# Designing a minibinder against Avd

The surface this binder covers is a mostly helical face of Avd, a bacterial diversity-generating retroelement protein, where hydrophobic side chains lie among polar and charged ones. The binder has 90 residues and three helices. All structures and binding outcomes here are computed, not measured.

Target sequence: MSNKEIKIIPVLYDLILWYSPKISQYPKKFKYTIGDRITNSMLEILETVIEAKYSSDQKSDFLRKANLHLEKLRFLVRLSKDLQCISIKSFEYAANKINEIGRMIGGWEKYSRQKENGQKI

Starting binder: GFEEKYESLAKKSFKAAANVEKYLETNPDSKEAVDALNDLLEVLGAKIDLMEEIKANGEDSEDLEYYLSQLKKLKKAFEKAAERFAKALQ

Structure prediction before any mutation:
Amino acid sequence: MSNKEIKIIPVLYDLILWYSPKISQYPKKFKYTIGDRITNSMLEILETVIEAKYSSDQKSDFLRKANLHLEKLRFLVRLSKDLQCISIKSFEYAANKINEIGRMIGGWEKYSRQKENGQKI
Amino acid sequence: GFEEKYESLAKKSFKAAANVEKYLETNPDSKEAVDALNDLLEVLGAKIDLMEEIKANGEDSEDLEYYLSQLKKLKKAFEKAAERFAKALQ
Repeated sequence: MSNKEIKIIPVLYDLILWYSPKISQYPKKFKYTIGDRITNSMLEILETVIEAKYSSDQKSDFLRKANLHLEKLRFLVRLSKDLQCISIKSFEYAANKINEIGRMIGGWEKYSRQKENGQKI
Repeated sequence: GFEEKYESLAKKSFKAAANVEKYLETNPDSKEAVDALNDLLEVLGAKIDLMEEIKANGEDSEDLEYYLSQLKKLKKAFEKAAERFAKALQ
């Protein structure tokens, strides 16, 4: 890929597919607790980003929700590393992708909020 | 082999996901957006079928069953989106 600006949905989709087999290898006591929460957080981000793309006038609200789920995901991925459910290399890859998604969500939220406020009253 | 099929499906699904975002951003109430979602669903279905084939051929495990459940959850999320967008076209 020669394009520096990677889209949110394909990056998040790729992260979900990359992470899912990692979770399947978690110790059982963490797989169905922390692992399930990681999956649910990624899916909440995905669904909320799709809603933001579809929305004409509430994009910033959806993107703020997506960012809250992203912060939860960041914590759970860090916790997975601290509990030795994933390697430091896997944690660094996931953290870098989460940061990349966070920058895209944050920039898009800021832009959308300004547009929505500028078009009110 | 399996690894080659999996990597081919991964490339197809990444392209399909990029198309979903493209059409949602430019024309979210369009047939093209729904078609992109359906293309992605087809590729996800193919990935699930590949994993089910592995399971049926005696490589079944709790880890594989867990991974299958995760793929099905992801597919369900896009099915929900496709249903919503198809309704909007009516």

Each trial mutates the best design so far, called the parent.

## Trial 1

Relative to the parent, is the F78->M, F85->Y variant a tighter or a looser binder?

Prediction: Neither, so the parent stays. In helix 3, binder F78 lies against target Y13, L46 and I50, whereas methionine only grazes I9 and L46. Tyrosine at 85 keeps the contact with target Y54. The thinner packing at 78 carries no evident cost in this pair.

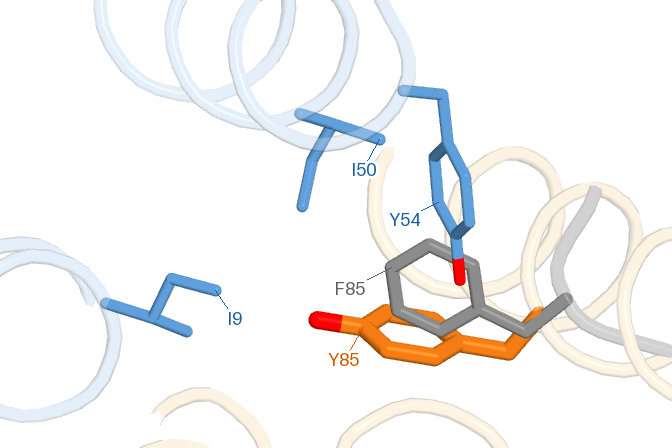
F85->Y near target I9, I50 and Y54, with the old binder overlaid on the new pose; the old side chain is gray, the new one orange and the target blue. Throughout, dashed lines are the polar contacts of just the one model drawn; a bond that most other predictions lack is treated as absent in the text.

## Trial 2

Which binds more tightly, the L44->I, A77->I variant or the parent?

Prediction: The variant, by a wide margin, and it becomes the parent. Binder position 44, in helix 2, still touches target Y13. In helix 3, alanine at 77 reaches only target E47, while isoleucine also meets L43 and L46. Binder K47 gains a hydrogen bond to target Y13. Filling hydrophobic space at 77 is a plausible cause, though neither mutation is tested alone.

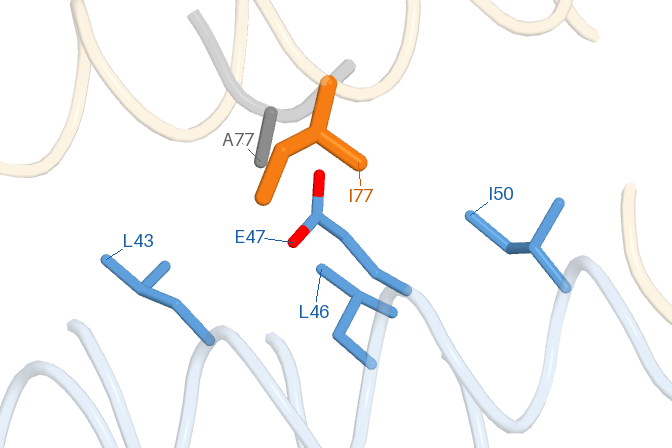
A77->I beside target L43, L46, E47 and I50.

## Trial 3

Is the D63->N, Q70->E variant worth pursuing for binding?

Prediction: Not for binding, which is about unchanged. Asparagine at binder position 63 preserves the hydrogen bonds to target S24 and Q25, so these apparently need no negative charge. Glutamate at 70 keeps target S20 and adds I16. Both helix 3 mutations alter charge while conserving shape.

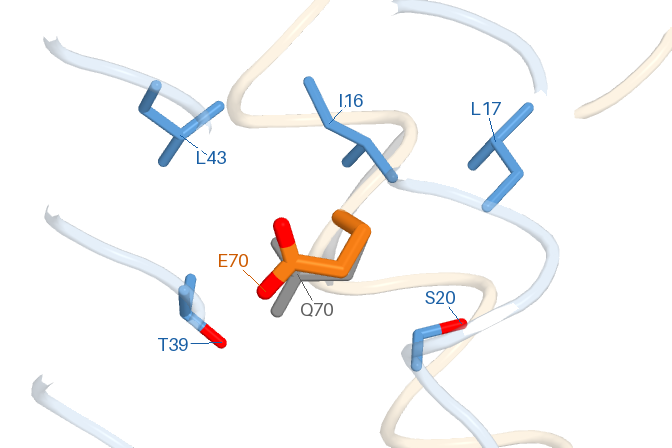
Q70->E near target I16, L17, S20, T39 and L43.

## Trial 4

Does the A18->R, I77->L variant bind more tightly or more loosely than the parent?

Prediction: Much more loosely. Arginine at 18, in helix 1, touches target P10 as alanine does. Leucine at 77 keeps target L43 and L46 but loses E47, and binder K47 loses its hydrogen bond to target Y13. Leucine's different branching may fit poorly, or arginine may be too bulky beside the proline.

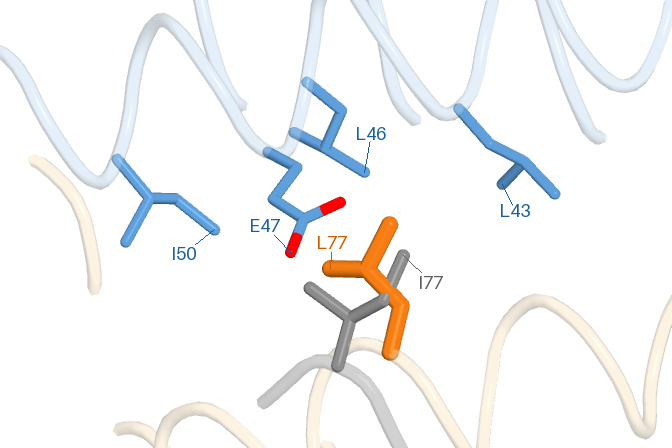
I77->L beside target L43, L46, E47 and I50.

## Trial 5

Compare the E25->D, D63->F variant with the parent: which binds more tightly?

Prediction: Neither; they look equivalent. The shorter aspartate at 25, in helix 1, still forms a salt bridge with target K53. Phenylalanine at 63 stays against target P21 but cannot hydrogen-bond to S24 and Q25, which suggests those bonds are dispensable.

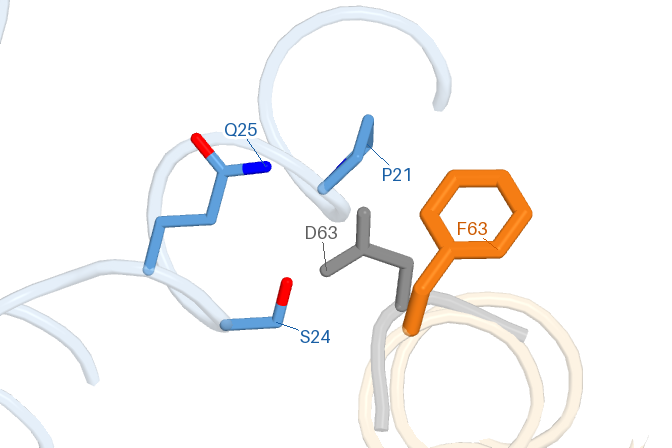
D63->F near target P21, S24 and Q25.

## Trial 6

Is the F14->V, I44->Y variant worth pursuing for binding?

Prediction: No, it binds far worse. In the parent, binder F14 in helix 1 covers target P10 and D14, and binder I44 meets target Y13. The variant cannot be placed reliably, so its contacts are unknown. Valine may leave a gap, or tyrosine may crowd the target's ring.

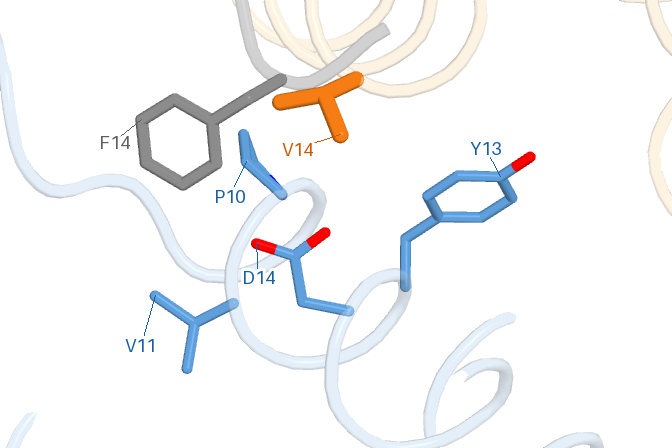
F14->V with target P10, V11, Y13 and D14.

## Trial 7

Relative to the parent, is the V20->L, E25->R variant tighter or looser?

Prediction: Far looser. Leucine at 20 makes fuller contact with target I9 than valine does. Arginine at 25, however, gives up the salt bridge to target K53 and rests against I6. Putting a positive charge near that lysine is a likely cost, although the larger leucine could also strain the fit.

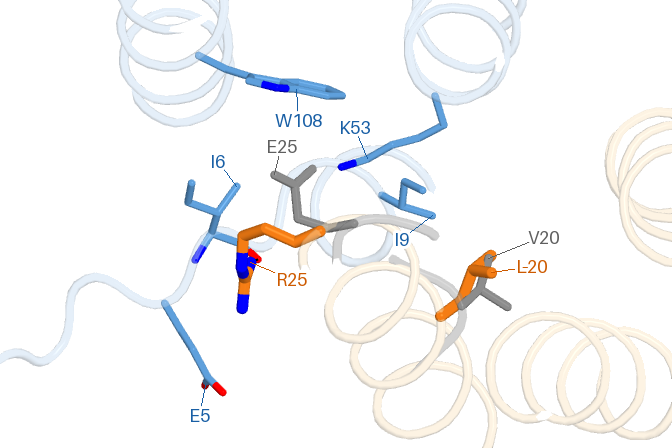
E25->R and V20->L near target I6, I9 and K53.

## Trial 8

Which is the tighter binder, the Q70->Y, L71->K variant or the parent?

Prediction: The parent, by a large margin. Tyrosine at 70 extends from target S20 to I16, T39 and L43, and hydrogen-bonds to the I16 backbone. Lysine at 71 largely loses leucine's contact with target L17. A charge may suit that hydrophobic spot poorly; in any case, added contacts do not guarantee a better prediction.

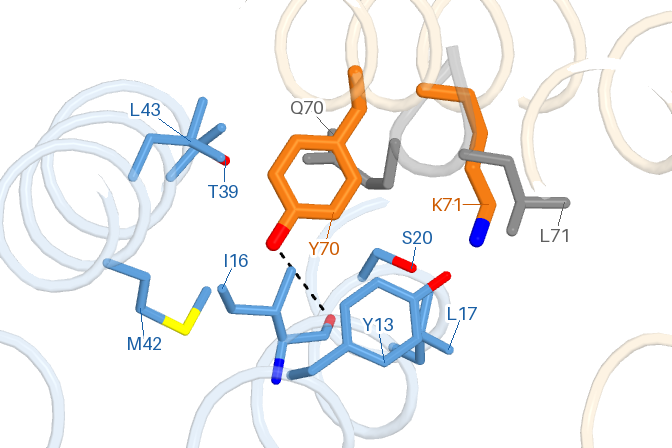
Q70->Y and L71->K near target I16, L17, S20, T39 and L43.

## Trial 9

For binding, is the F14->Y, E21->S, L24->H variant worth pursuing?

Prediction: No, it is much worse. Binder E21, in helix 1, hydrogen-bonds to the backbone of target K7, I8 and I9 and pairs with K53. Serine leaves only a backbone hydrogen bond with K53, and binder E25 loses its salt bridge too. Histidine at 24 still touches target K53, while tyrosine at 14 keeps P10 but loses D14. The dismantled glutamate network is the likeliest explanation.

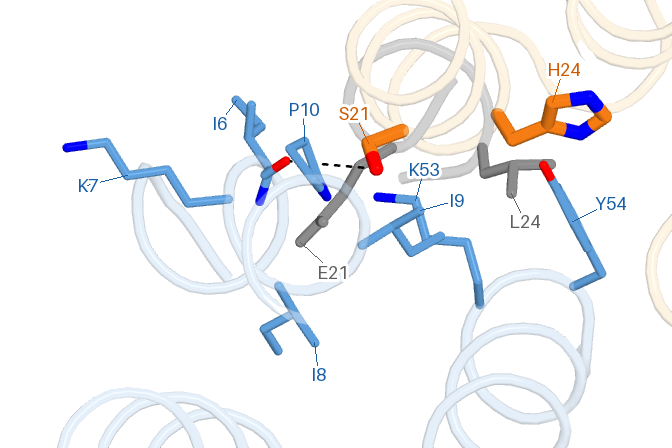
E21->S and L24->H near target K7, I8, I9 and K53.

## Trial 10

Does the K22->T, L74->I, F78->H variant bind more tightly or more loosely than the parent?

Prediction: Far more loosely. Position 22 goes from no stable contact to brushing target K7. Isoleucine at 74 retains target Y13, I16 and L17 and adds L46. Histidine at 78 keeps L46 and I50 but loses I9. A polar ring may suit this hydrophobic patch badly, and isoleucine's branching may also disturb helix 3.

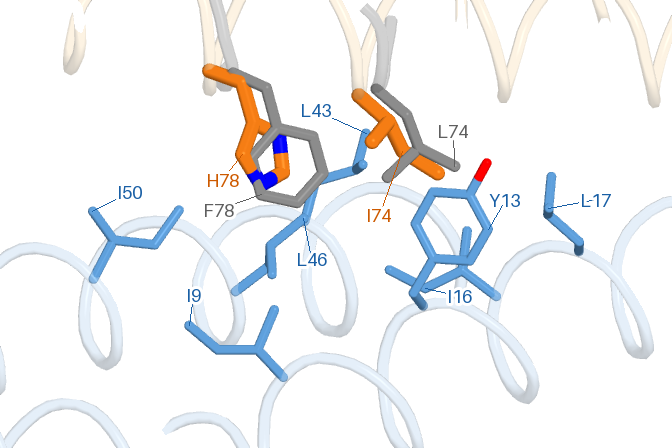
L74->I and F78->H among target I9, Y13, I16, L17, L46 and I50.

## Trial 11

Compare the Y67->F, F85->L variant with the parent: which binds more tightly?

Prediction: The parent does, by far. Without its hydroxyl, the ring at binder position 67 shifts from target L17 to S20 and P21, and binder L71 also loses L17. Leucine at 85 still meets target Y54. Uncovering L17 may matter, but the contacts do not clearly explain so large a drop.

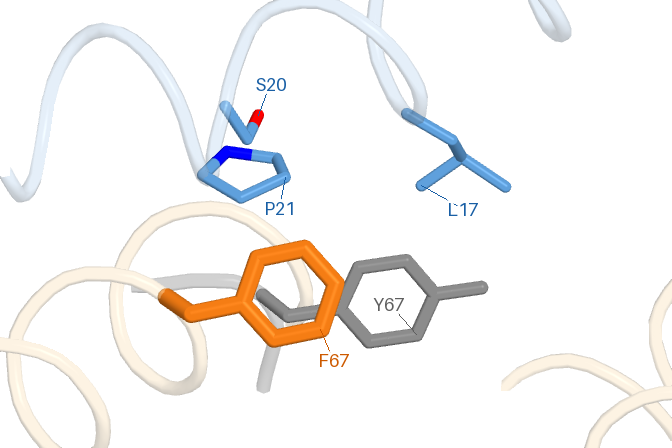
Y67->F near target L17, S20 and P21.

## Trial 12

Is the E7->K, I44->F, I77->D variant worth pursuing for binding?

Prediction: No, it binds much worse and has no dependable bound arrangement. Binder E7 makes no lasting contact in the parent, so suspicion falls on the other mutations. Aspartate at 77 would put a negative charge beside target L43, L46 and E47, and phenylalanine at 44 could crowd target Y13.

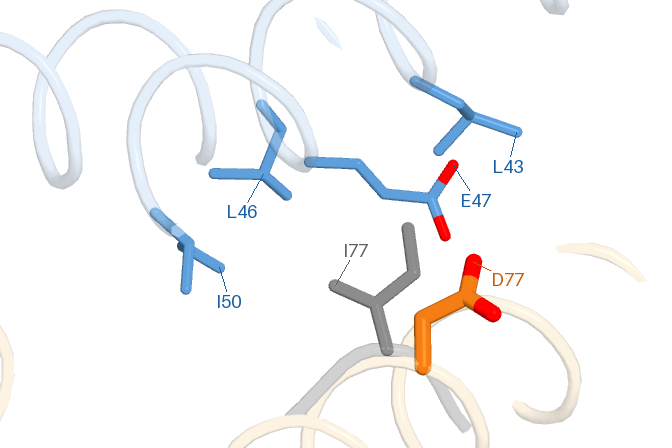
I77->D, overlaid on the parent's pose, beside target L43, L46, E47 and I50.

## Trial 13

Relative to the parent, is the K22->Y, L24->M, Y67->R variant tighter or looser?

Prediction: Neither; affinity is about the same. Position 22 stays clear of the target, and methionine at 24 adds target I50 to the K53 contact. Arginine at 67 trades target L17 for P21, so losing that particular contact is probably not enough to explain trial 11.

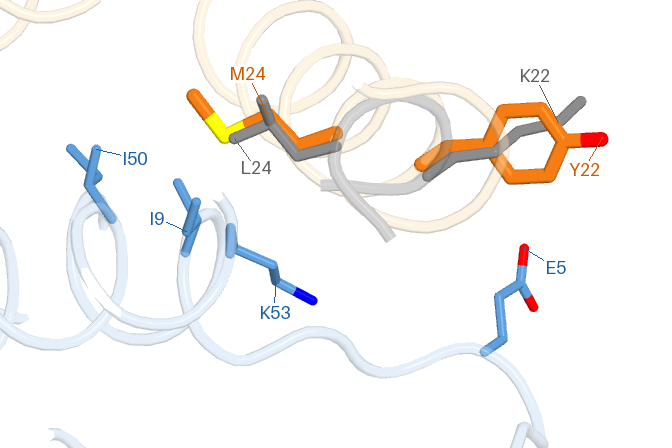
L24->M and K22->Y near target E5, I9, I50 and K53.

## Trial 14

Which binds more tightly, the Y66->N, R84->K variant or the parent?

Prediction: Neither stands out. Asparagine at 66, in helix 3, exchanges tyrosine's contacts with target I23, S24 and K31 for a hydrogen bond to the S20 backbone. Lysine at 84 preserves both the salt bridge to target E51 and the contact with Y54, so either long, positive side chain seems to serve.

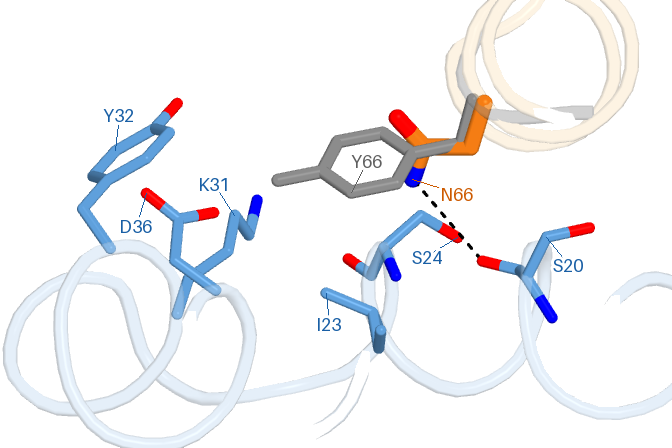
Y66->N near target S20, I23, S24 and K31.

## Trial 15

Is the F14->D, A18->Q, L74->E variant worth pursuing for binding?

Prediction: No, it is far worse, and its position on the target is uncertain. In the parent, binder F14 and A18 flank target P10, and binder L74 sits against target Y13, I16 and L17. Aspartate at 14 could repel target D14, while glutamate at 74 would bury a charge among hydrophobic neighbors.

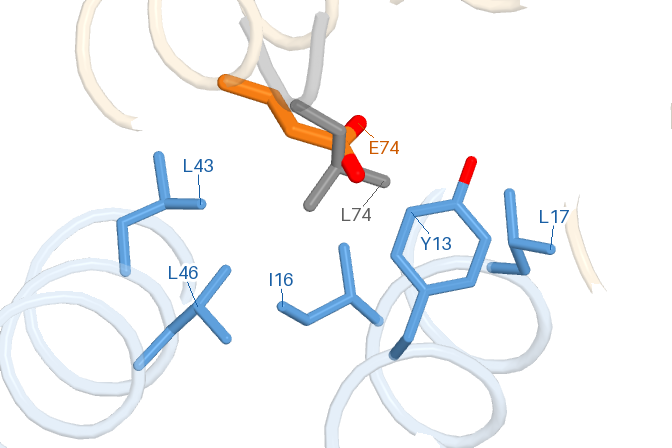
L74->E with target Y13, I16, L17, L43 and L46.

## Trial 16

Does the F78->Y, R84->F variant bind more tightly or more loosely than the parent?

Prediction: Much more loosely, with no trustworthy model of the complex. Tyrosine would bring a hydroxyl to where binder F78 meets target I9, L46 and I50. Phenylalanine at 84 cannot form the salt bridge to target E51. Either change could be responsible.

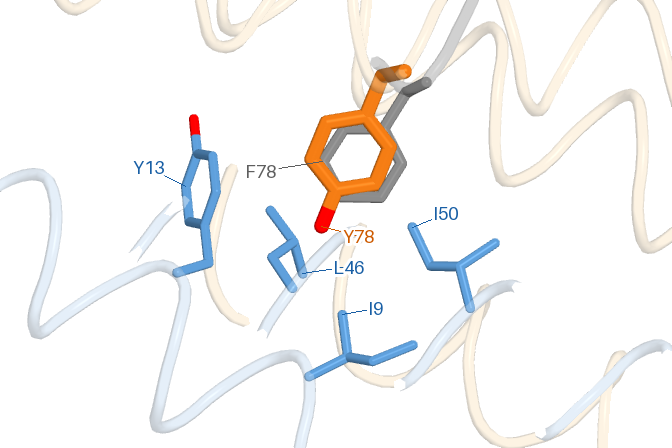
F78->Y with target I9, Y13, L46 and I50.

## Trial 17

Compare the S13->G, D63->A variant with the parent: which binds more tightly?

Prediction: The variant, which becomes the parent. Glycine at 13, in helix 1, makes only slight contact with target Y13, while binder A17 and L40 regain contact with that ring. Alanine at 63 keeps target P21 and drops the hydrogen bonds to S24 and Q25. Removing serine may let the ring settle better, though the two mutations cannot be separated.

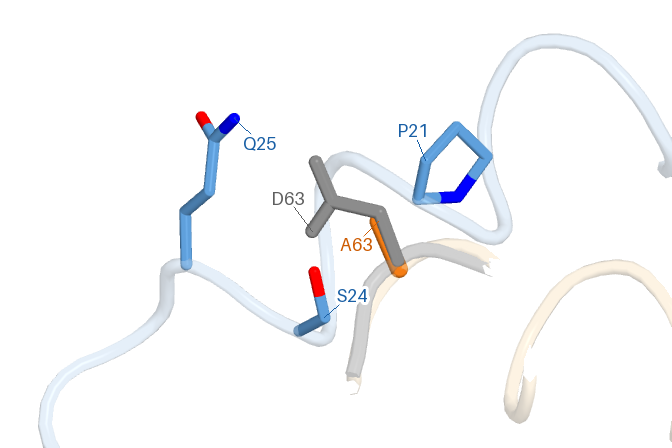
D63->A near target P21, S24 and Q25.

## Trial 18

Is the F14->M, A18->S, Y66->N variant worth pursuing for binding?

Prediction: Yes, it binds better and replaces the parent. Methionine at 14 keeps target P10 and D14, serine at 18 eases away from P10, and asparagine at 66 only skims the target around S20 to S24. Binder V20 now rests on target I9, and binder L74 reaches target L43. Since Y66->N brings no gain alongside R84->K in trial 14, the helix 1 mutations may be what improves the fit.

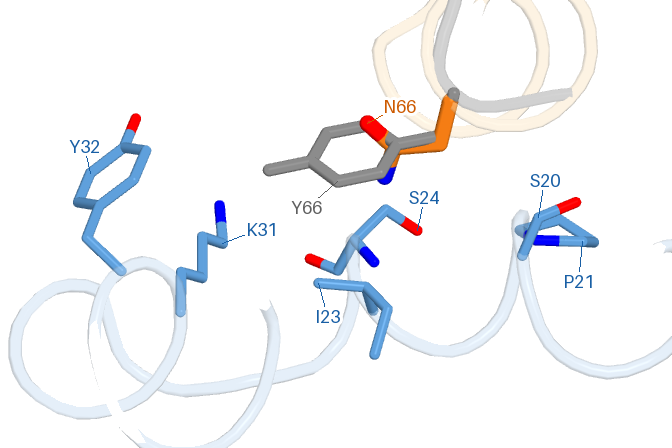
Y66->N near target S20, P21, I23, S24 and K31.

## Trial 19

Relative to the parent, is the E62->L, F85->T variant tighter or looser?

Prediction: Neither, so the parent stays. Leucine at 62 still touches target S24 and K31 but loses the salt bridge to K31. Threonine at 85 replaces ring packing with a hydrogen bond to target Y54. These opposite ends of helix 3 appear tolerant.

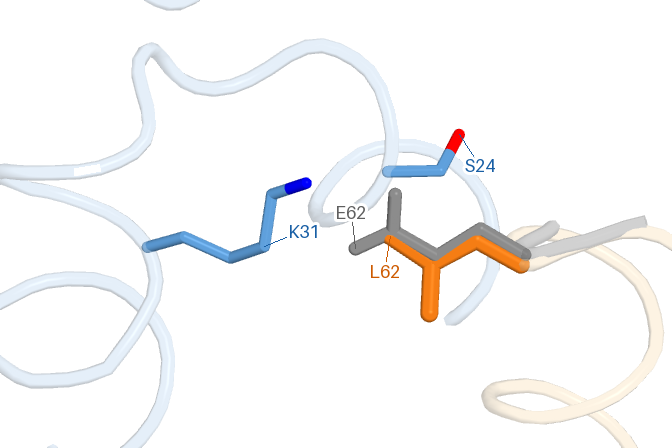
E62->L beside target S24 and K31.

## What Avd wants from a binder

The best design comes from trial 18 and is predicted to bind far better than the start, with a confidently modelled interface. It carries S13->G, F14->M, A18->S, L44->I, D63->A, Y66->N and A77->I.

Final binder: GFEEKYESLAKKGMKAASNVEKYLETNPDSKEAVDALNDLLEVIGAKIDLMEEIKANGEDSEALENYLSQLKKLKKIFEKAAERFAKALQ

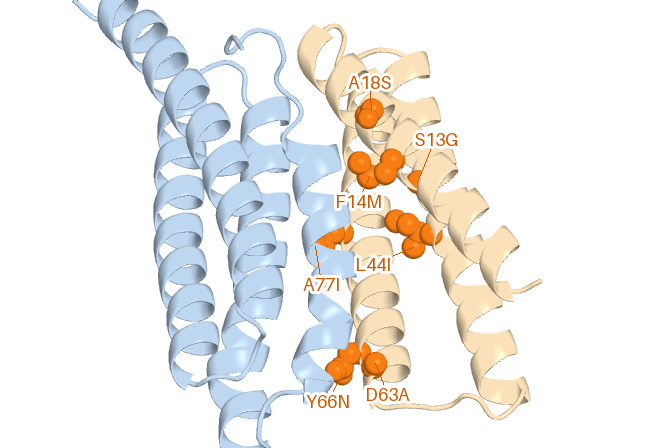
The final complex, with the target pale blue, the binder pale orange and side chains that differ from the start as orange spheres.

Because the mutations come in groups, each position's role is inferred. The predictions favor a hydrophobic face on helix 3: binder L71 and L74 over target L17, I77 against target L43 and L46, and F78 against target I9, L46 and I50. Around target Y13, they favor compact binder residues such as G13, A17 and I44, with binder K47 supplying a hydrogen bond. Beside target P10, they favor methionine or phenylalanine at 14 and a small residue at 18.

Among polar contacts, the predictions favor binder E21 against the backbone of target I8 and I9, acids at 21 and 25 facing target K53, and a positive residue at 84 facing target E51. Binder positions 62, 63, 66 and 85 accept varied chemistry.

They argue against charges at binder positions 14, 71, 74 and 77, polar rings at 78, aromatic bulk at 44, a short side chain at 21 and a positive charge at 25.